Q: The target is a PTS EIIA type-2 domain-containing protein from Chromatiales: MNIAELFPLQHILIDEVYQSRKRVLEVLAGLLADDQLGGQSATHIYEILIERERLGCTAIGHGIAIPHGRDSETLRPRGALIRLTEGIDFGASDNEPVNLIIGFIVPEECPEAHLMVLGSLAEHLSSPDDRDAIMQAQSPERVRNLLIEWLHDPPAADAE

The starting minibinder is: MSKEERRLPIRFFNQFIKYVFKYVKKILNSGNHGDPDDKEKVKEILDEVFDILDQVLIEFIQLLN

In silico complex, binder last:
Amino acid sequence: MNIAELFPLQHILIDEVYQSRKRVLEVLAGLLADDQLGGQSATHIYEILIERERLGCTAIGHGIAIPHGRDSETLRPRGALIRLTEGIDFGASDNEPVNLIIGFIVPEECPEAHLMVLGSLAEHLSSPDDRDAIMQAQSPERVRNLLIEWLHDPPAADAE
Amino acid sequence: MSKEERRLPIRFFNQFIKYVFKYVKKILNSGNHGDPDDKEKVKEILDEVFDILDQVLIEFIQLLN
């Protein structure tokens, strides 16, 4: 998996205003869709994200959600991030509004990539310092650099 | 709770989930003799196992946060 291409700069939207979970998931699906010939439609990706949400809300607490899914027609993992100026109701178990949405779609044939992306994001986003860093980032470039750092080969050397 | 104290349970659980999936996949594939019907059944079981593990991982993180 090419981590540097997982979150292209144009898939990172900060200081956005949307009013609902449905609207945010529609925007997220549009970012994740491959509009090239033979790519998936935004409607198809939206349905994948919604079907995953029906199994159980992907809000992980502290105003963060990680909508995701697997797709049989997707060839490479793709991610997107939406940071909102005001949180929305996502159905989070801690009853906090969600203002950071980090979504991804992976190929069905790559379950290891799926678990790696989900686990690494969740690990870092459970850290108050990492949450503060991404929420205080002043540019999409800084957000992307943080994501690349988090997803770069998990800390094998930290076991020292 | 320090950064390391919060990350360690999530890191171990994520590793556990990865190992469970890899182990189930290895067992199912070692019993597969190349029959197309067996390959389709293995895929269906692996998809169900993966969906359960994904949901369990999210729920574990929700409980810790």

Where do they meet?

A: Binder helix 1 lies along target P111, L115, G119 and E123. Helix 2 crosses target R52, H68, R70 and L118, ending by the target loop around I60. Structures and outcomes alike come from computational prediction, not measurement.

Q: How does N14->A affect affinity?

A: Predicted affinity increases. N14, in helix 1, rests against target G119, whereas alanine only grazes G119 and L115. A small nonpolar side chain probably fits more easily against this helix. This design becomes the parent sequence, the basis for further changes.

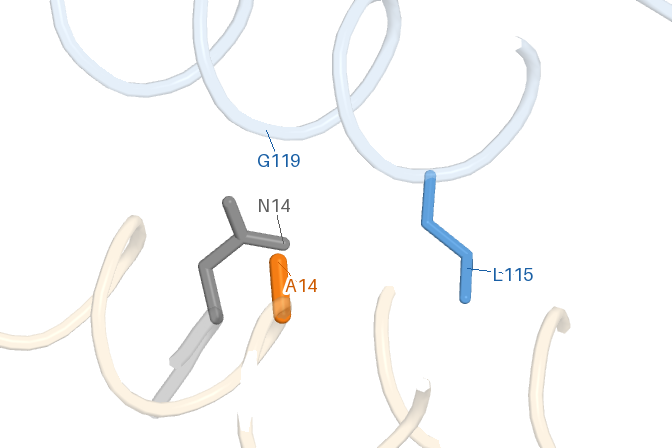
N14->A beside target L115 and G119, with the old side chain gray, the new one orange and target residues blue. The close-ups each come from a single predicted structure, whose polar contacts are dashed; the description keeps to bonds found in a majority of the models.

Q: Does R11->Y + D47->R give better affinity than the parent sequence has?

A: No, predicted affinity is poorer. Binder position 11 trades salt bridges with target E123 and D153 for packing against P155 and A156. Position 47 switches from target R70 to E108, which binder K43 releases. The lost charge pairs may explain it, but either change could be responsible.

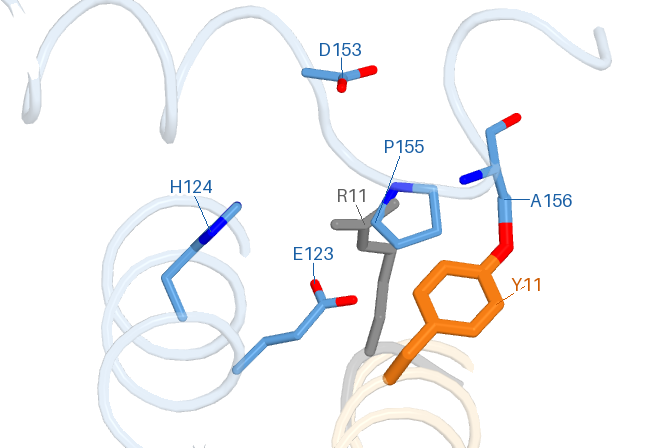
R11->Y near target E123, D153, P155 and A156.

Q: Would Q15->K be worth keeping?

A: Not especially; modelled binding barely changes. Neither side chain at this helix 1 position makes lasting contact with the target, and Q15 stays.

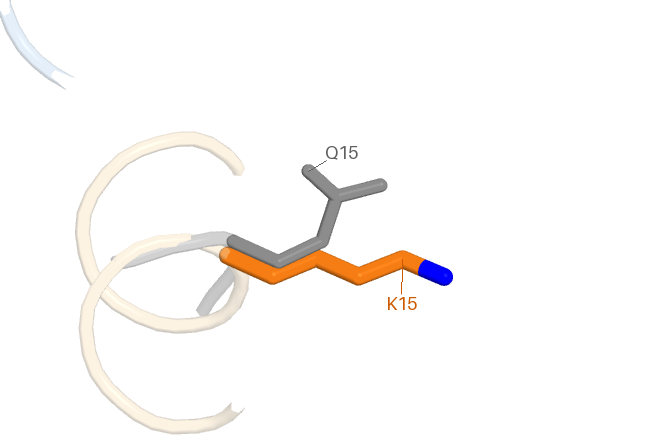
Q15->K, with no target residue close enough to show.

Q: Does R7->K + I61->T improve binding, or is it a liability?

A: It improves predicted binding, and both changes enter the parent sequence. Binder R7 hydrogen-bonds to the backbone of target S126 but sits near the positive R131. Lysine just brushes target S127, perhaps easing that repulsion. In helix 2, threonine keeps isoleucine's contacts with target I60 and A122. Neither change can be credited alone.

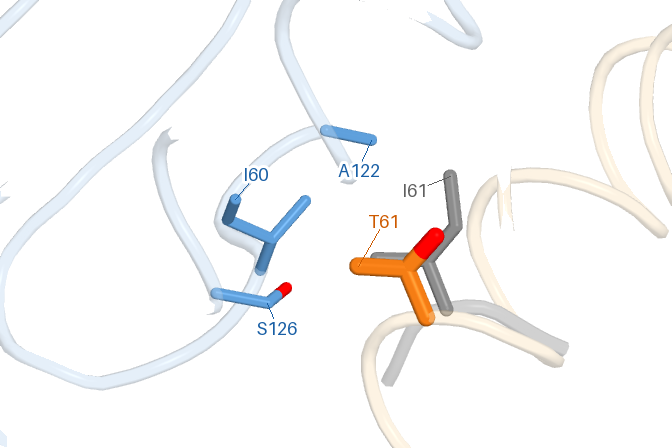
I61->T beside target I60, A122 and S126.

Q: If we make I10->V + K18->I, do we lose affinity?

A: No, we are predicted to gain it, and both are carried forward. Valine still lies against target A122 and E123. Binder position 18 leaves target E112 for L115, M116 and A157, a nonpolar patch well suited to isoleucine. That is a plausible source of the gain, though the two changes are not separated.

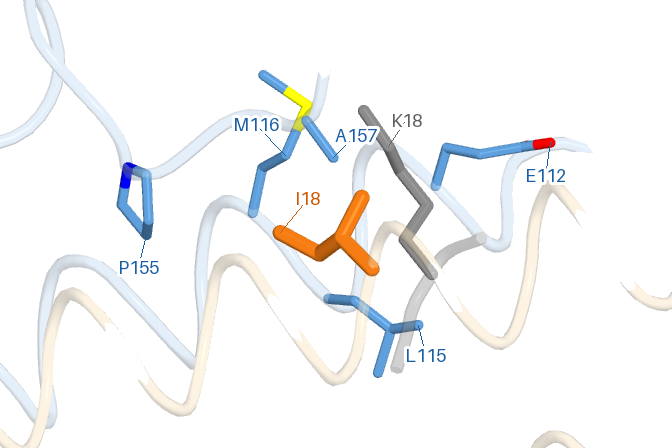
K18->I among target E112, L115, M116 and A157.

Q: Does Q15->K + K26->S help or hurt?

A: Neither, by prediction. Binder position 15 now touches target P155 with either side chain, while position 26 has no steady partner. Binder K7 gains a hydrogen bond to target H124, and Y19 and K22 lose contacts with the target's tail. The parent sequence stands.

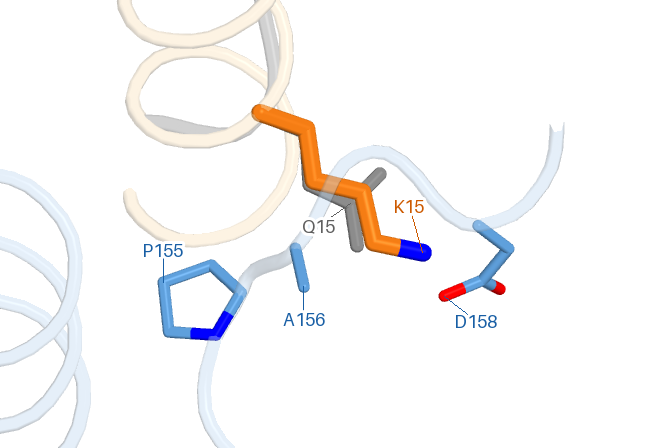
Q15->K near target P155, A156 and D158.

Q: What is the effect of Q55->R on affinity?

A: None is discernible in the prediction. Both side chains lean from helix 2 onto target L55, and the added charge finds no partner. Q55 stays.

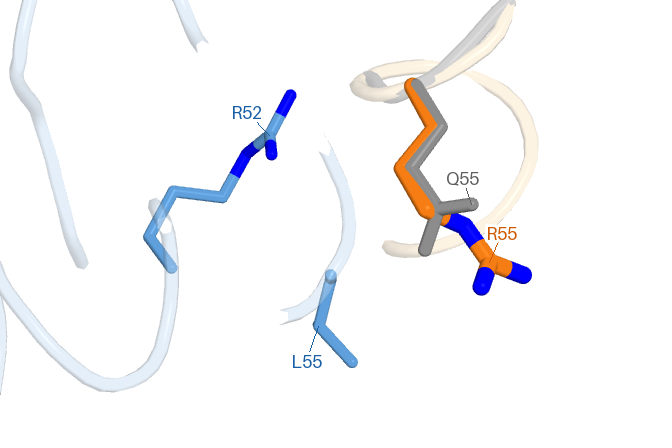
Q55->R beside target R52 and L55.

Q: Does F50->Q beat the parent sequence on affinity?

A: No, computed affinity is poorer. F50, in helix 2, nestles among target R70, P111, H114 and L115. Glutamine hydrogen-bonds to R70, H114 and the P111 backbone but loses L115. This pocket seems to value a fitting, nonpolar ring above extra hydrogen bonds.

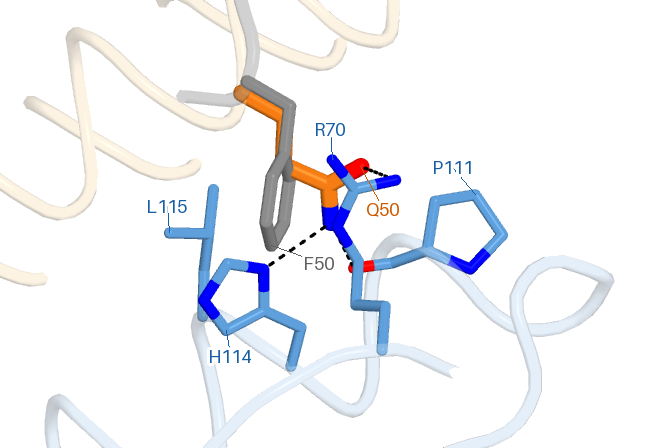
F50->Q among target R70, P111, H114 and L115.

Q: Would Y19->R be worth adopting?

A: Not especially; expected binding hardly moves. This helix 1 position shifts from target A159 to A157, exchanging one tail contact for another. Y19 stays.

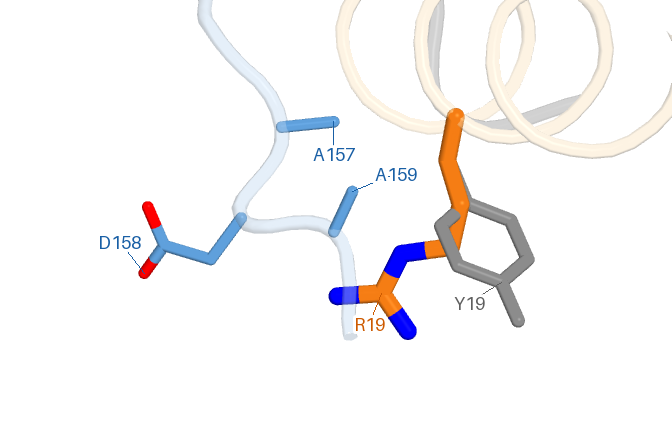
Y19->R near target A157, D158 and A159.

Q: Is D54->G + T61->M an improvement or a liability?

A: It's a large predicted liability. Binder D54 forms a salt bridge with target R52 and a hydrogen bond with H68, and glycine makes neither. Glycine also tends to destabilize helices. Methionine keeps target I60 and A122 and adds S126, which loses its hydrogen bond to binder N65. Removing D54 looks the likelier cause, but both may contribute.

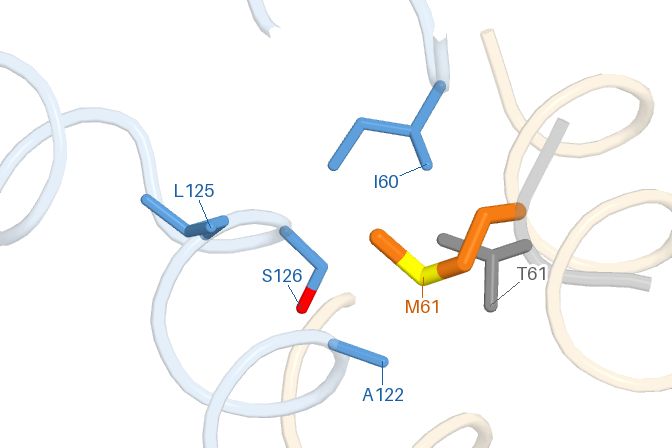
T61->M beside target I60, A122, L125 and S126.

Q: Do we lose affinity with K22->L + K25->V?

A: No, predicted affinity is kept, though neither change is adopted. Leucine still meets target E112 but lets go of A157 and A159, and valine gives up a salt bridge to E112. These contacts late in helix 1 appear dispensable.

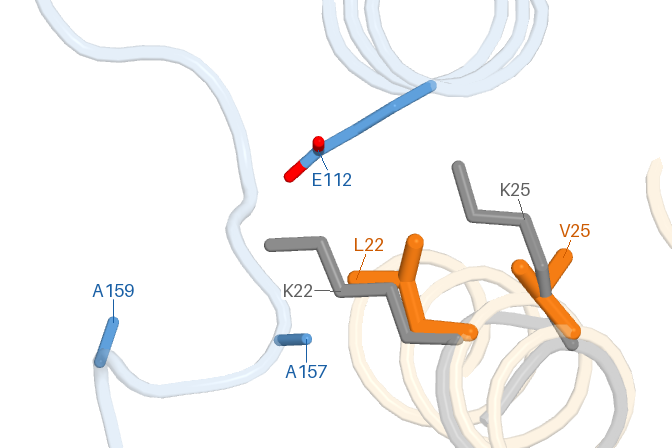
K22->L + K25->V near target E112, A157 and A159.

Q: Does D47->N help or hurt?

A: Neither, as modelled. The binder's salt bridge to target R70 becomes a hydrogen bond, so a neutral polar partner seems sufficient here. D47 stays.

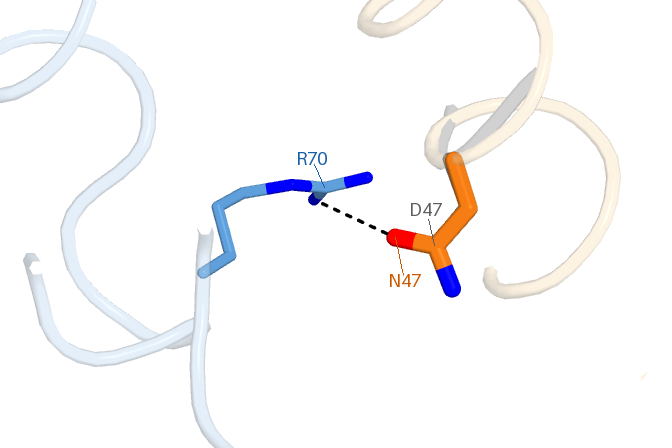
D47->N beside target R70.

Q: How does T61->Y affect affinity?

A: Predicted affinity decreases. Threonine sits against target I60 and A122, whereas tyrosine leaves I60 and reaches E123. Binder K7 loses target E123, and binder K3 loses target D129. The ring may be too bulky for the spot beside I60.

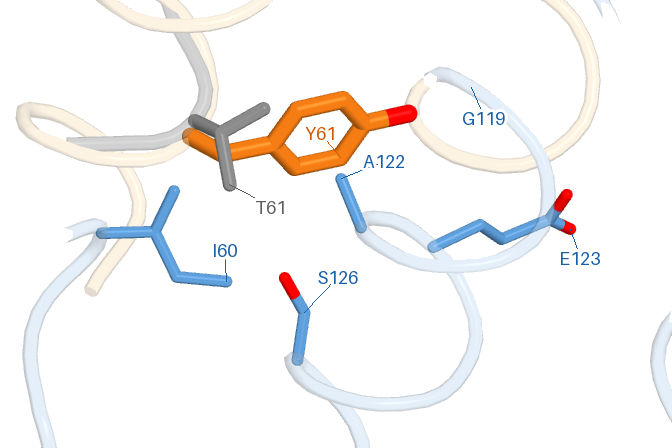
T61->Y near target I60, A122 and E123.

Q: Does R11->Y + F21->L give better affinity than the parent sequence?

A: No, it is predicted to be poorer. Tyrosine touches target M116, E123 and P154 but cannot replace arginine's salt bridges to E123 and D153, and backbone hydrogen bonds to D153 and P154 also go. Further along helix 1, leucine keeps target P111 but loses E112 and L115. Either loss could matter.

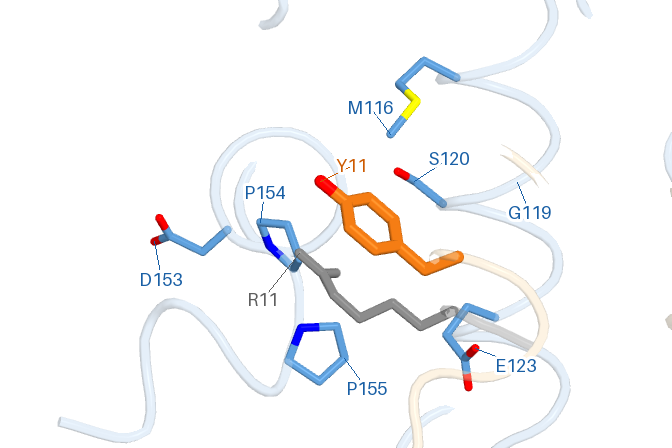
R11->Y among target M116, E123, D153 and P154.

Q: Would F50->W be worth keeping?

A: No, modelled binding declines sharply. Tryptophan retains phenylalanine's neighbors and adds a hydrogen bond to the backbone of target P111, while binder K3 and K22 lose distant contacts. The contacts don't explain so large a drop; the bigger ring may simply fit badly.

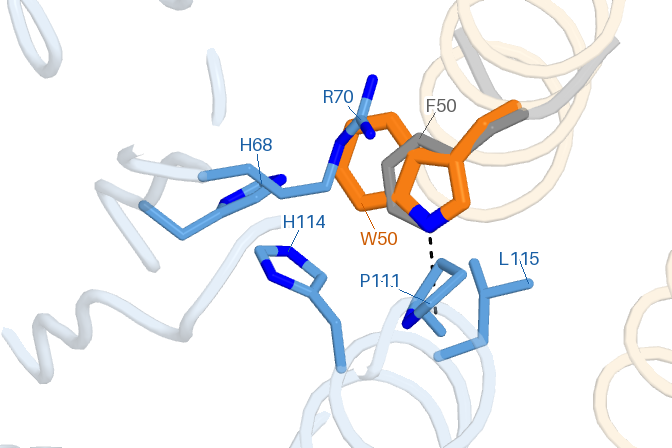
F50->W among target H68, R70, P111, H114 and L115.

Q: Does R11->M + I17->E improve binding, or is it a liability?

A: It's a severe predicted liability. The binder cannot be placed reliably, so its new contacts are unknown. Methionine lacks the charge that pairs with target E123 and D153, and glutamate puts a charge where binder I17 meets the nonpolar target L115. Either could be harmful.

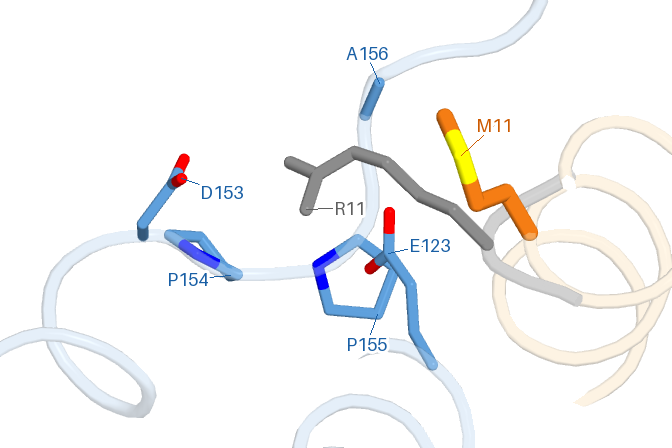
R11->M with target E123, D153, P154 and P155.

Q: If we make F21->L + F50->Y, do we lose affinity?

A: Yes, computed affinity falls. Leucine here keeps target P111, E112 and L115. Tyrosine hydrogen-bonds to target H114 but loses P111. That fits a pocket preferring phenylalanine, although F21->L may share the blame.

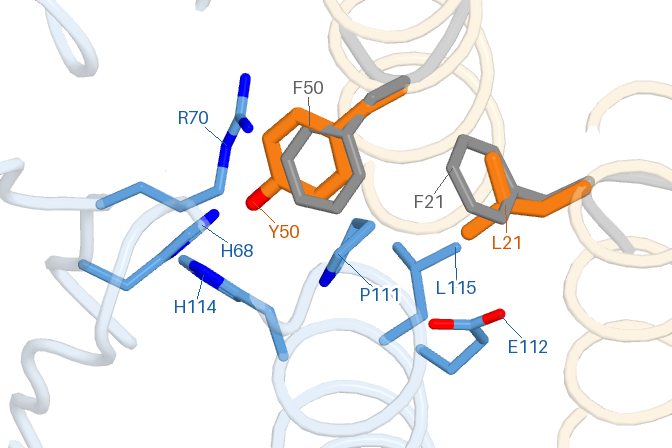
F21->L + F50->Y near target R70, P111, E112, H114 and L115.

Q: Does R6->Y + I58->L help or hurt?

A: Neither, in the prediction. Binder position 6 touches target P128 either way, and position 58 keeps target L118 while exchanging H68 for T58. Packing seems comparable, and the parent sequence stands.

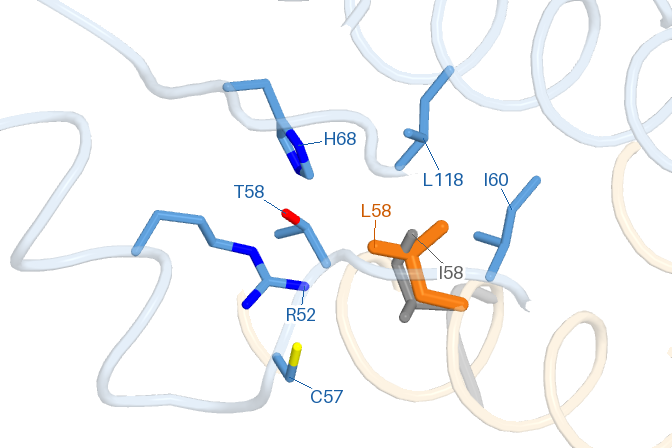
I58->L among target T58, H68 and L118.

Q: Which design comes out best?

A: The one with R7->K + I10->V + N14->A + K18->I + I61->T. Its interface is confidently modelled, and it is predicted to bind far better than the start: MSKEERKLPVRFFAQFIIYVFKYVKKILNSGNHGDPDDKEKVKEILDEVFDILDQVLIEFTQLLN

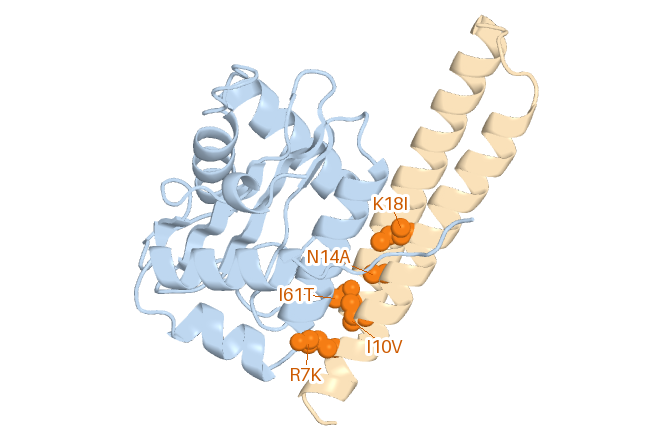
The final complex, with the target pale blue, the binder pale orange and side chains that differ from the start as orange spheres.

Q: What does this target want from a binder?

A: The predictions favor a closely fitted nonpolar center flanked by charge pairs. The clearest preference is binder F50 among target R70, P111, H114 and L115, where glutamine and especially tryptophan do worse. They also favor a small A14, and nonpolar I17, I18 and F21 around target L115. Binder R11 supplies a positive charge for target E123 and D153, and binder D54 an acid for target R52 and H68. The evidence for binder positions 11, 17, 18, 21 and 54 comes only from paired changes.

Binder positions 15, 19 and 55 appear tolerant, and position 47 accepts a neutral hydrogen-bonding partner for target R70. Position 61 suits a compact side chain such as threonine. The predictions argue against a bulky ring there, adding polar groups to the nonpolar center, and removing the charges of binder R11 and D54.